Researcher: The target is a bacterial FeS cluster biogenesis domain-containing protein, with this sequence: MITLTDAAATYIRALLTKKGDHAEFRLSLKKTGCSGYSYAPNVIAQLNDNDICVETDKGLKIYLDSRYTDYLKGLVIDYRDENTMGLKQKRLVFINPNEESRCGCGESFNIEK

The starting minibinder is: QSINELFDAILDNPDARRFVRDFARRRPGSAARRLRRLLADDDFNIFETQDAFFRLVARNGMEPFRRALQ

Predicted starting complex, target first:
Amino acid sequence: MITLTDAAATYIRALLTKKGDHAEFRLSLKKTGCSGYSYAPNVIAQLNDNDICVETDKGLKIYLDSRYTDYLKGLVIDYRDENTMGLKQKRLVFINPNEESRCGCGESFNIEK
Amino acid sequence: QSINELFDAILDNPDARRFVRDFARRRPGSAARRLRRLLADDDFNIFETQDAFFRLVARNGMEPFRRALQ
Repeated sequence: MITLTDAAATYIRALLTKKGDHAEFRLSLKKTGCSGYSYAPNVIAQLNDNDICVETDKGLKIYLDSRYTDYLKGLVIDYRDENTMGLKQKRLVFINPNEESRCGCGESFNIEK
Repeated sequence: QSINELFDAILDNPDARRFVRDFARRRPGSAARRLRRLLADDDFNIFETQDAFFRLVARNGMEPFRRALQ
């Protein structure tokens, strides 16, 4: 199960509506640096054959990259203010209680299975 | 009008997307090139597009986009 705050659910629904018919929310990970990963959310126009569909606690479906489903299924997704590049902006935030950092930079996380 | 509202307009409005692509085409730099590619994609890579757009706004200010994207 993936948990959404009300803010995240509202934002994701709005994205899907604005993108149009057949739009779905997809979540994967992108490799960064050493052995680190960062979250890669997408609104996709066509489903991938190997993606895993999961229900959230807000009635939204989210499609997961099959490579990372064990890690991604425990997430809490929020939508918060963030200061990036000197600009204050709202952005999706991904909170994983199982997250561990190995790089020491604090911007990426390590996946253990 | 916040930067998030301007970014959301790119999602809603083909005219807004076209404006931002044309604006980016007239600018040098990796953010502008990346934004052009991302806006041409059928899929919407949320963080990459947001980051590229916000870099473009940081360099050029919000005013050109605010007027055009209302």

All structures and binding outcomes here are computed, not measured.

What does the first step, F47I/F54Y in the binder's fourth helix, do?

Modeller: It is predicted to be tolerated, without gain, so the starting design remains the incumbent, our best so far. The pose shifts: Ile47 keeps the phenylalanine's contacts with target Pro41 and Leu92 but trades Arg91 and Phe94 for Leu15, Phe25 and Asn42. Tyr54 still rests against target Gln89. New polar contacts elsewhere may offset those that binder Asn4 loses.

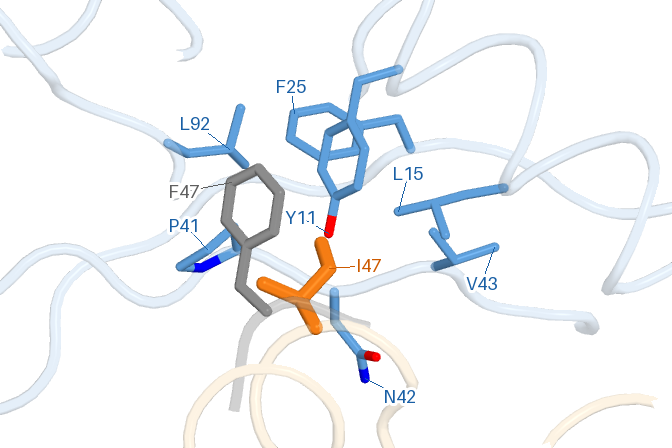
F47I, with the old binder laid onto the new pose, shows the old side chain in gray, the new in orange, and target residues including Leu15, Pro41 and Leu92 in blue. Only one of the repeated predictions is pictured each time, with dashes for its possible hydrogen bonds; the text counts only contacts that most of the models share.

Researcher: What about R34P/D43N, in helix 3 and the following loop?

Modeller: Predicted affinity is about the same, and neither replacement is kept. Pro34 removes a positive charge near target Lys30, though proline can strain a helix. Asn43, like the aspartate, touches target Ile44 and hydrogen-bonds to the backbone of Ala45, neither of which requires a charge.

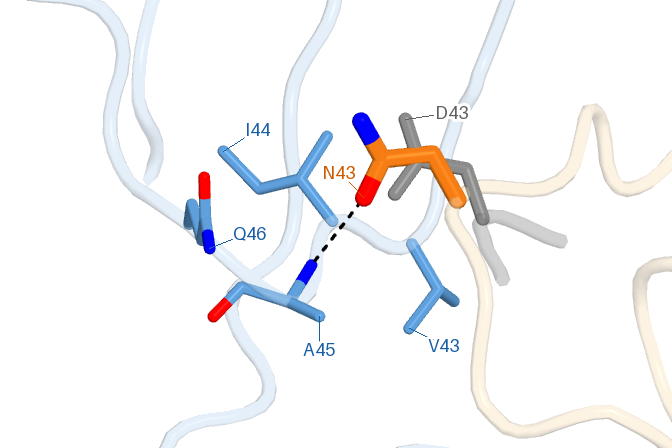
D43N is shown beside target Val43, Ile44, Ala45 and Gln46.

Researcher: And T49V, in helix 4?

Modeller: Predicted affinity is far higher, and this becomes the incumbent. Neither residue contacts the target steadily, so the effect seems indirect. Exchanging a hydroxyl for a methyl may improve the helix's packing within the binder. As the pose shifts, binder Phe47 reaches target Leu15, binder Asp43 forms a salt bridge with target Lys19, and binder Asn45 bonds to the target backbone at Pro41, while some helix 1 and loop contacts lapse.

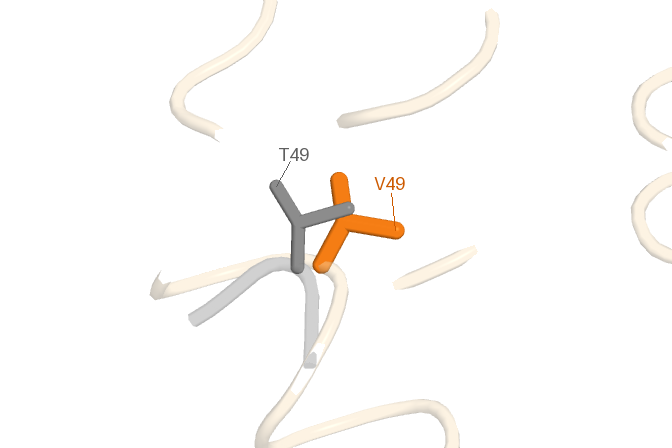
T49V is shown with no target residue close enough to draw.

Researcher: How does E5D/V49T fare?

Modeller: It is far inferior by the score and is discarded. Neither position has a steady target contact, but the pose moves and the contacts just gained by binder Asp43, Asn45 and Phe47 disappear. That suggests the return of Thr49 is responsible, although this step cannot exclude Asp5 in helix 1.

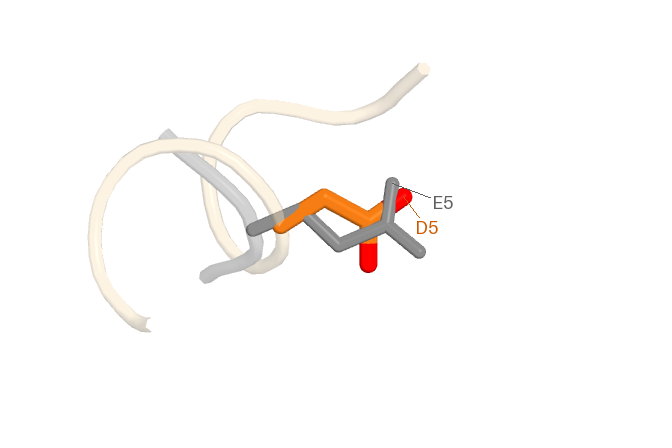
E5D is shown with no target residue within drawing range.

Researcher: What happens with I46Y/R55H, both in helix 4?

Modeller: The pair is predicted to be tolerated, but the incumbent stays. Ile46 touches target Leu15 and Val43, whereas tyrosine keeps only Leu15. His55 remains against target Met85 but lacks the arginine's salt bridge to Glu107. The lost contacts appear dispensable.

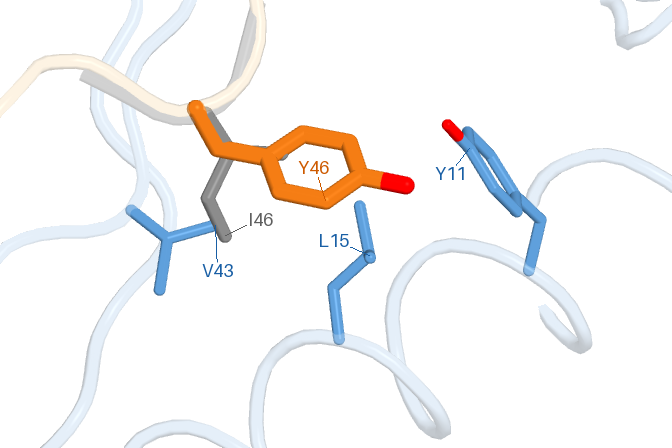
I46Y is shown with target Tyr11, Leu15 and Val43.

Researcher: What does L11D do in helix 1?

Modeller: It is predicted to be damaging and is dropped. Leu11 only grazes target Leu15 and Lys18. Aspartate forms salt bridges with target Lys18 and Lys19, but binder Asp43 loses its own bridge to Lys19. The acids may compete for that lysine, and aspartate may also support the helix less well than leucine.

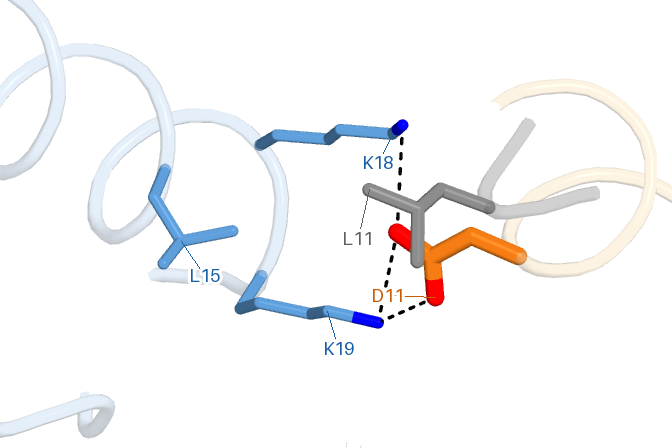
L11D is shown with target Leu15, Lys18 and Lys19.

Researcher: And E5D alone?

Modeller: Predicted affinity is essentially unchanged, so Glu5 stays. Neither acid engages the target steadily. Since shortening this side chain is harmless alone, the large loss with E5D/V49T most likely comes from giving up Val49.

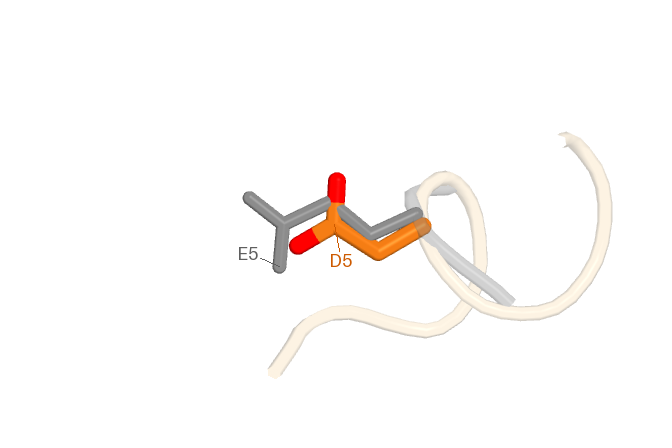
E5D appears without any nearby target residue.

Researcher: How about F47L/Q50Y, in helix 4?

Modeller: Predicted affinity is far lower, and the incumbent stands. Phe47 lies among target Leu15, Phe25, Pro41, Asn42, Val43 and Leu92. Leucine picks up Tyr11 there but loses Phe25, Asn42 and Val43. Tyr50, replacing a lightly engaged glutamine, hydrogen-bonds to target Gln89, while binder Asp51 and Phe54 lose target Arg91. Either poorer filling of the patch or the tyrosine's bulk could be responsible.

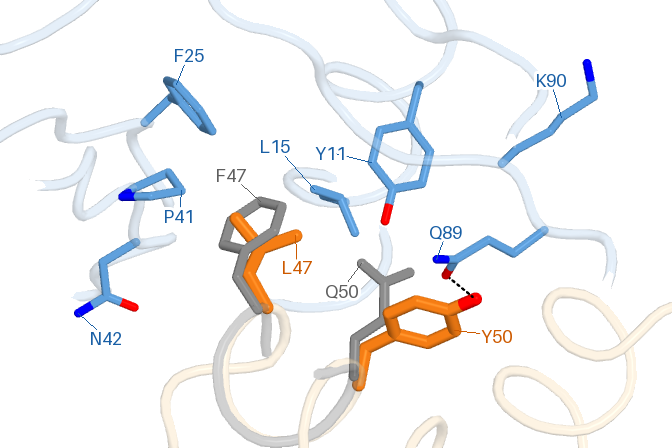
F47L/Q50Y is shown with target residues including Tyr11, Leu15, Phe25, Pro41 and Gln89.

Researcher: What comes of I46P?

Modeller: It is level with the incumbent by the score and is not adopted. Proline keeps the contact with target Val43 and gives up Leu15. Position 46 begins helix 4, where proline's missing backbone hydrogen usually costs little, which may explain the tolerance.

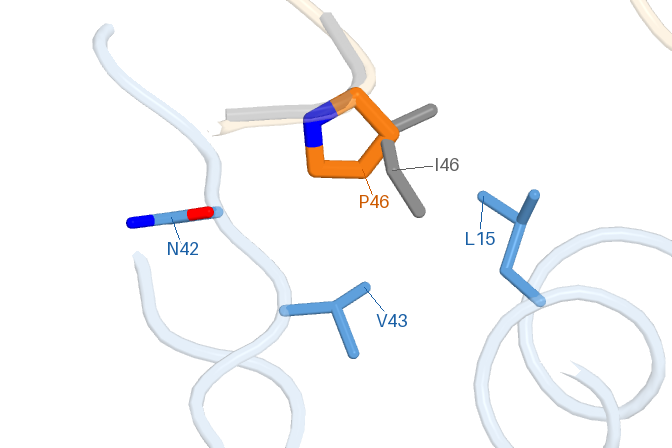
I46P is shown beside target Leu15, Asn42 and Val43.

Researcher: And Q50V?

Modeller: This replacement is predicted to be severely damaging, so Gln50 stays. The glutamine only brushes target Tyr11, Lys90 and Arg91, and valine has no steady contact. Binder Asp51 and Phe54 again lose target Arg91. A long, flexible polar side chain may suit this polar spot better than a short, branched one, which is also less favorable in a helix.

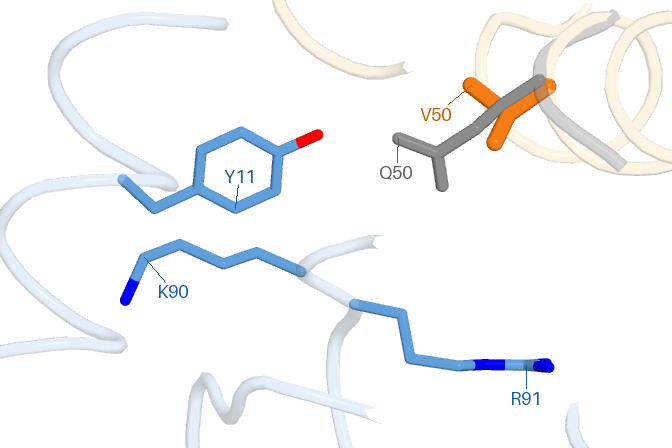
Q50V is shown with target Tyr11, Lys90 and Arg91.

Researcher: What about A16F/I46P, in helices 2 and 4?

Modeller: The pair is predicted to be advantageous, and both join Val49 in the incumbent. Pro46 again keeps only target Val43, and neither Ala16 nor Phe16 contacts the target steadily. Binder Asn4 and Gln50 gain contacts with target Gln89, while binder Phe54 leaves target Arg91. Because I46P alone is neutral, Phe16 seems to matter, by itself or with the proline, perhaps through packing inside the binder.

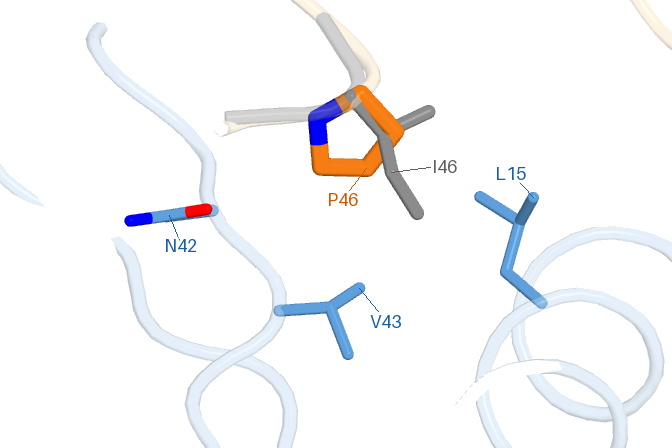
I46P is drawn with target Leu15, Asn42 and Val43.

Researcher: How does Q50R/A58V, in helix 4, compare?

Modeller: It is inferior by the score and is set aside. Arg50 retains the glutamine's hydrogen bonds to target Gln89 and the Lys90 backbone and adds Tyr11. Val58 extends the alanine's contact with target Met85 to Leu87. However, binder Asp43 loses target Lys19, and binder Phe47 loses target Val43. Those losses may outweigh the local gains, but neither replacement can be singled out.

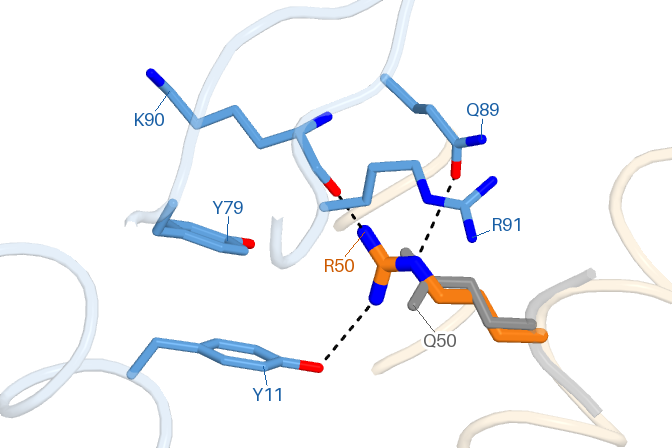
Q50R is shown with target residues including Tyr11, Gln89 and Lys90.

Researcher: What does F54N do in the same helix?

Modeller: Predicted affinity is lower, so Phe54 is retained. Its ring spreads across target Thr84, Met85, Leu87 and Gln89. Asparagine touches Leu87 and hydrogen-bonds to Gln89, which apparently cannot make up for that broad nonpolar cover. Binder Phe47 also slips from target Val43.

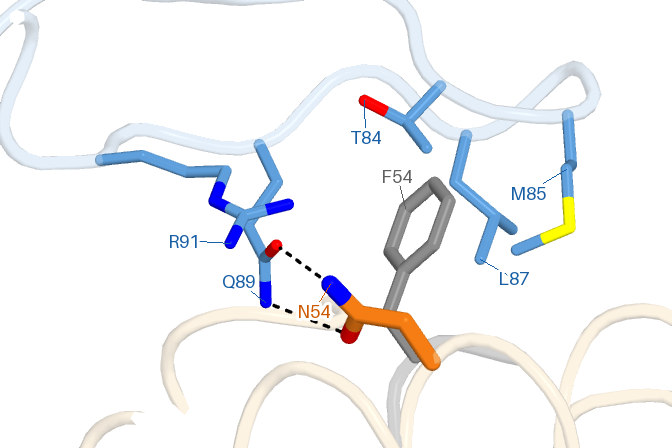
F54N is shown with target Thr84, Met85, Leu87, Gln89 and Arg91.

Researcher: And F44L, in the loop before helix 4?

Modeller: It is predicted to be tolerated, though the incumbent is unchanged. Phenylalanine only skims target Lys19, and leucine skims Lys19 and Asn42, so the ring seems to contribute little in this pose.

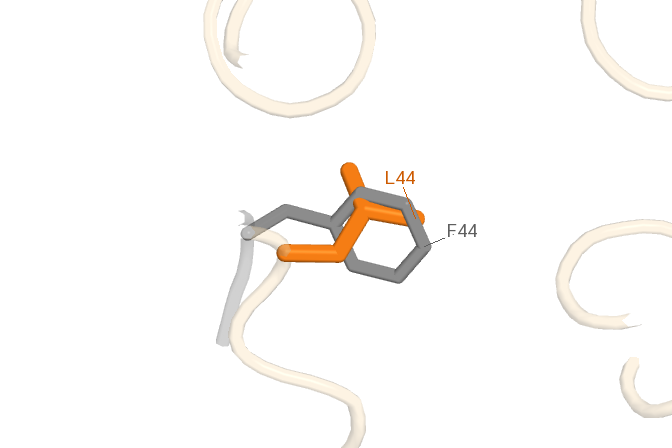
F44L is shown with no target residue near enough to include.

Researcher: What follows from R34E/F47A?

Modeller: The design is far inferior by the score and is not kept. Glu34 removes the like charge near target Lys30 but finds no steady partner. Ala47 retains only target Pro41 from the patch that phenylalanine covers. The emptied patch is the likelier cause, although the replacements are not separated here.

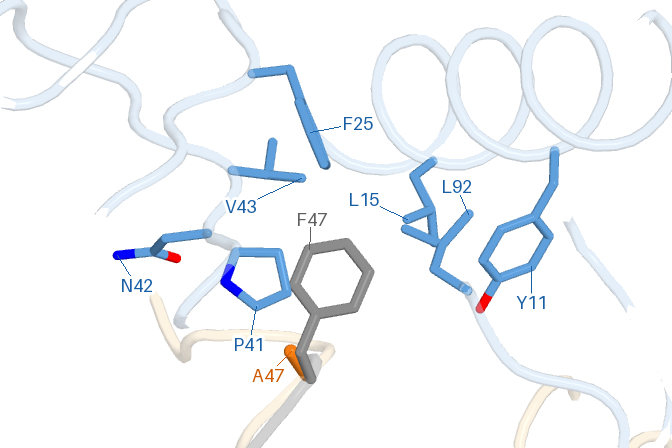
F47A is shown with target residues including Leu15, Phe25, Pro41, Val43 and Leu92.

Researcher: What about N45T/F47W, at the junction of the loop and helix 4?

Modeller: The pair is predicted to be highly damaging and is rejected. In the incumbent, Asn45 hydrogen-bonds to target Asn42 and the Pro41 backbone, beside the patch holding binder Phe47. The variant cannot be placed reliably on the target, so there are no new contacts to explain the result. Tryptophan may be too large, or threonine may miss those bonds.

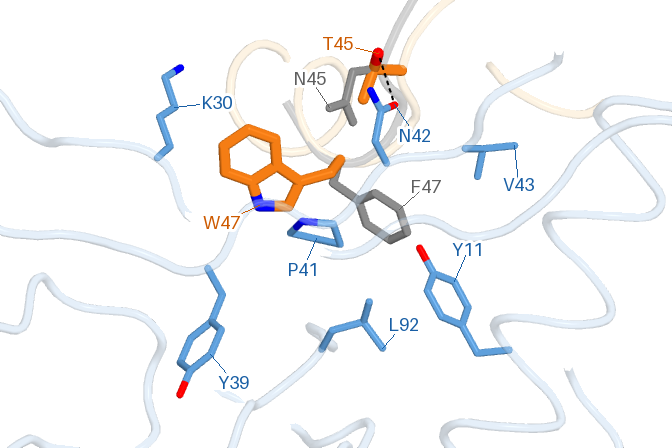
N45T/F47W is shown with target residues including Pro41, Asn42, Val43 and Leu92.

Researcher: And N4R, in helix 1?

Modeller: Predicted affinity is much lower, so Asn4 stays. The asparagine lies against target Gln89 and Lys90 and hydrogen-bonds to the Lys90 backbone. Arginine instead touches target Tyr11 and bonds to Tyr79, while binder Phe54 loses target Met85. The longer side chain probably cannot reproduce the close fit against that strand.

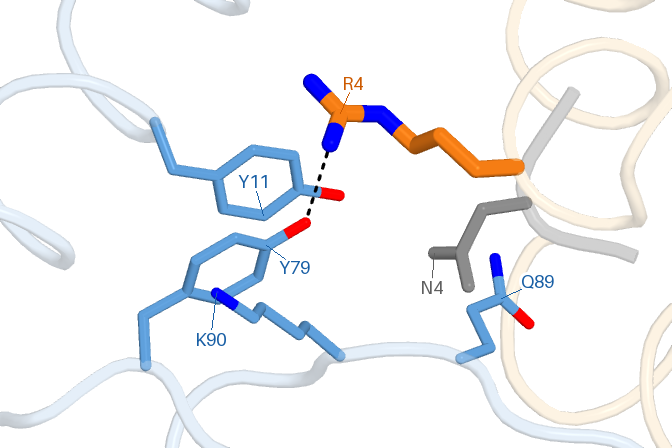
N4R is shown with target Tyr11, Tyr79, Gln89 and Lys90.

Researcher: Which design is best overall?

Modeller: The one carrying A16F/I46P/T49V, with a confidently modelled interface and far higher predicted affinity than the start: QSINELFDAILDNPDFRRFVRDFARRRPGSAARRLRRLLADDDFNPFEVQDAFFRLVARNGMEPFRRALQ

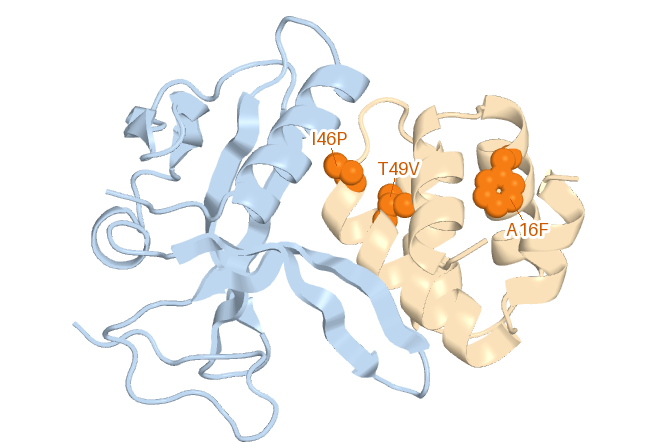
The whole final complex shows the target in pale blue, the binder in pale orange, and the A16F/I46P/T49V side chains as orange spheres.

Researcher: What does this target want from a binder?

Modeller: The predictions favor nonpolar anchors on helix 4: Phe47 in the patch around target Leu15, Phe25, Pro41, Val43 and Leu92, and an aromatic ring at 54 across target Thr84, Met85, Leu87 and Gln89. Isoleucine at 47 with tyrosine at 54 is tolerated in the starting design.

Around these anchors, they favor binder Asn4 and Gln50 bonding to the target backbone at Lys90, binder Asn45 bonding to target Pro41 and Asn42, and binder Asp43 pairing with target Lys19. Away from direct contact, they favor Val49 strongly and probably Phe16, seen only alongside Pro46. Binder positions 44 and 46 accept some variation.

They disfavor Arg4, Asp11, Thr49, Val50 and Asn54 in the binder. Leucine, alanine or tryptophan at 47 and tyrosine or arginine at 50 also look risky, although each appears only with another replacement. An added salt bridge or hydrogen bond is no assurance of higher predicted affinity when existing contacts are lost along with it.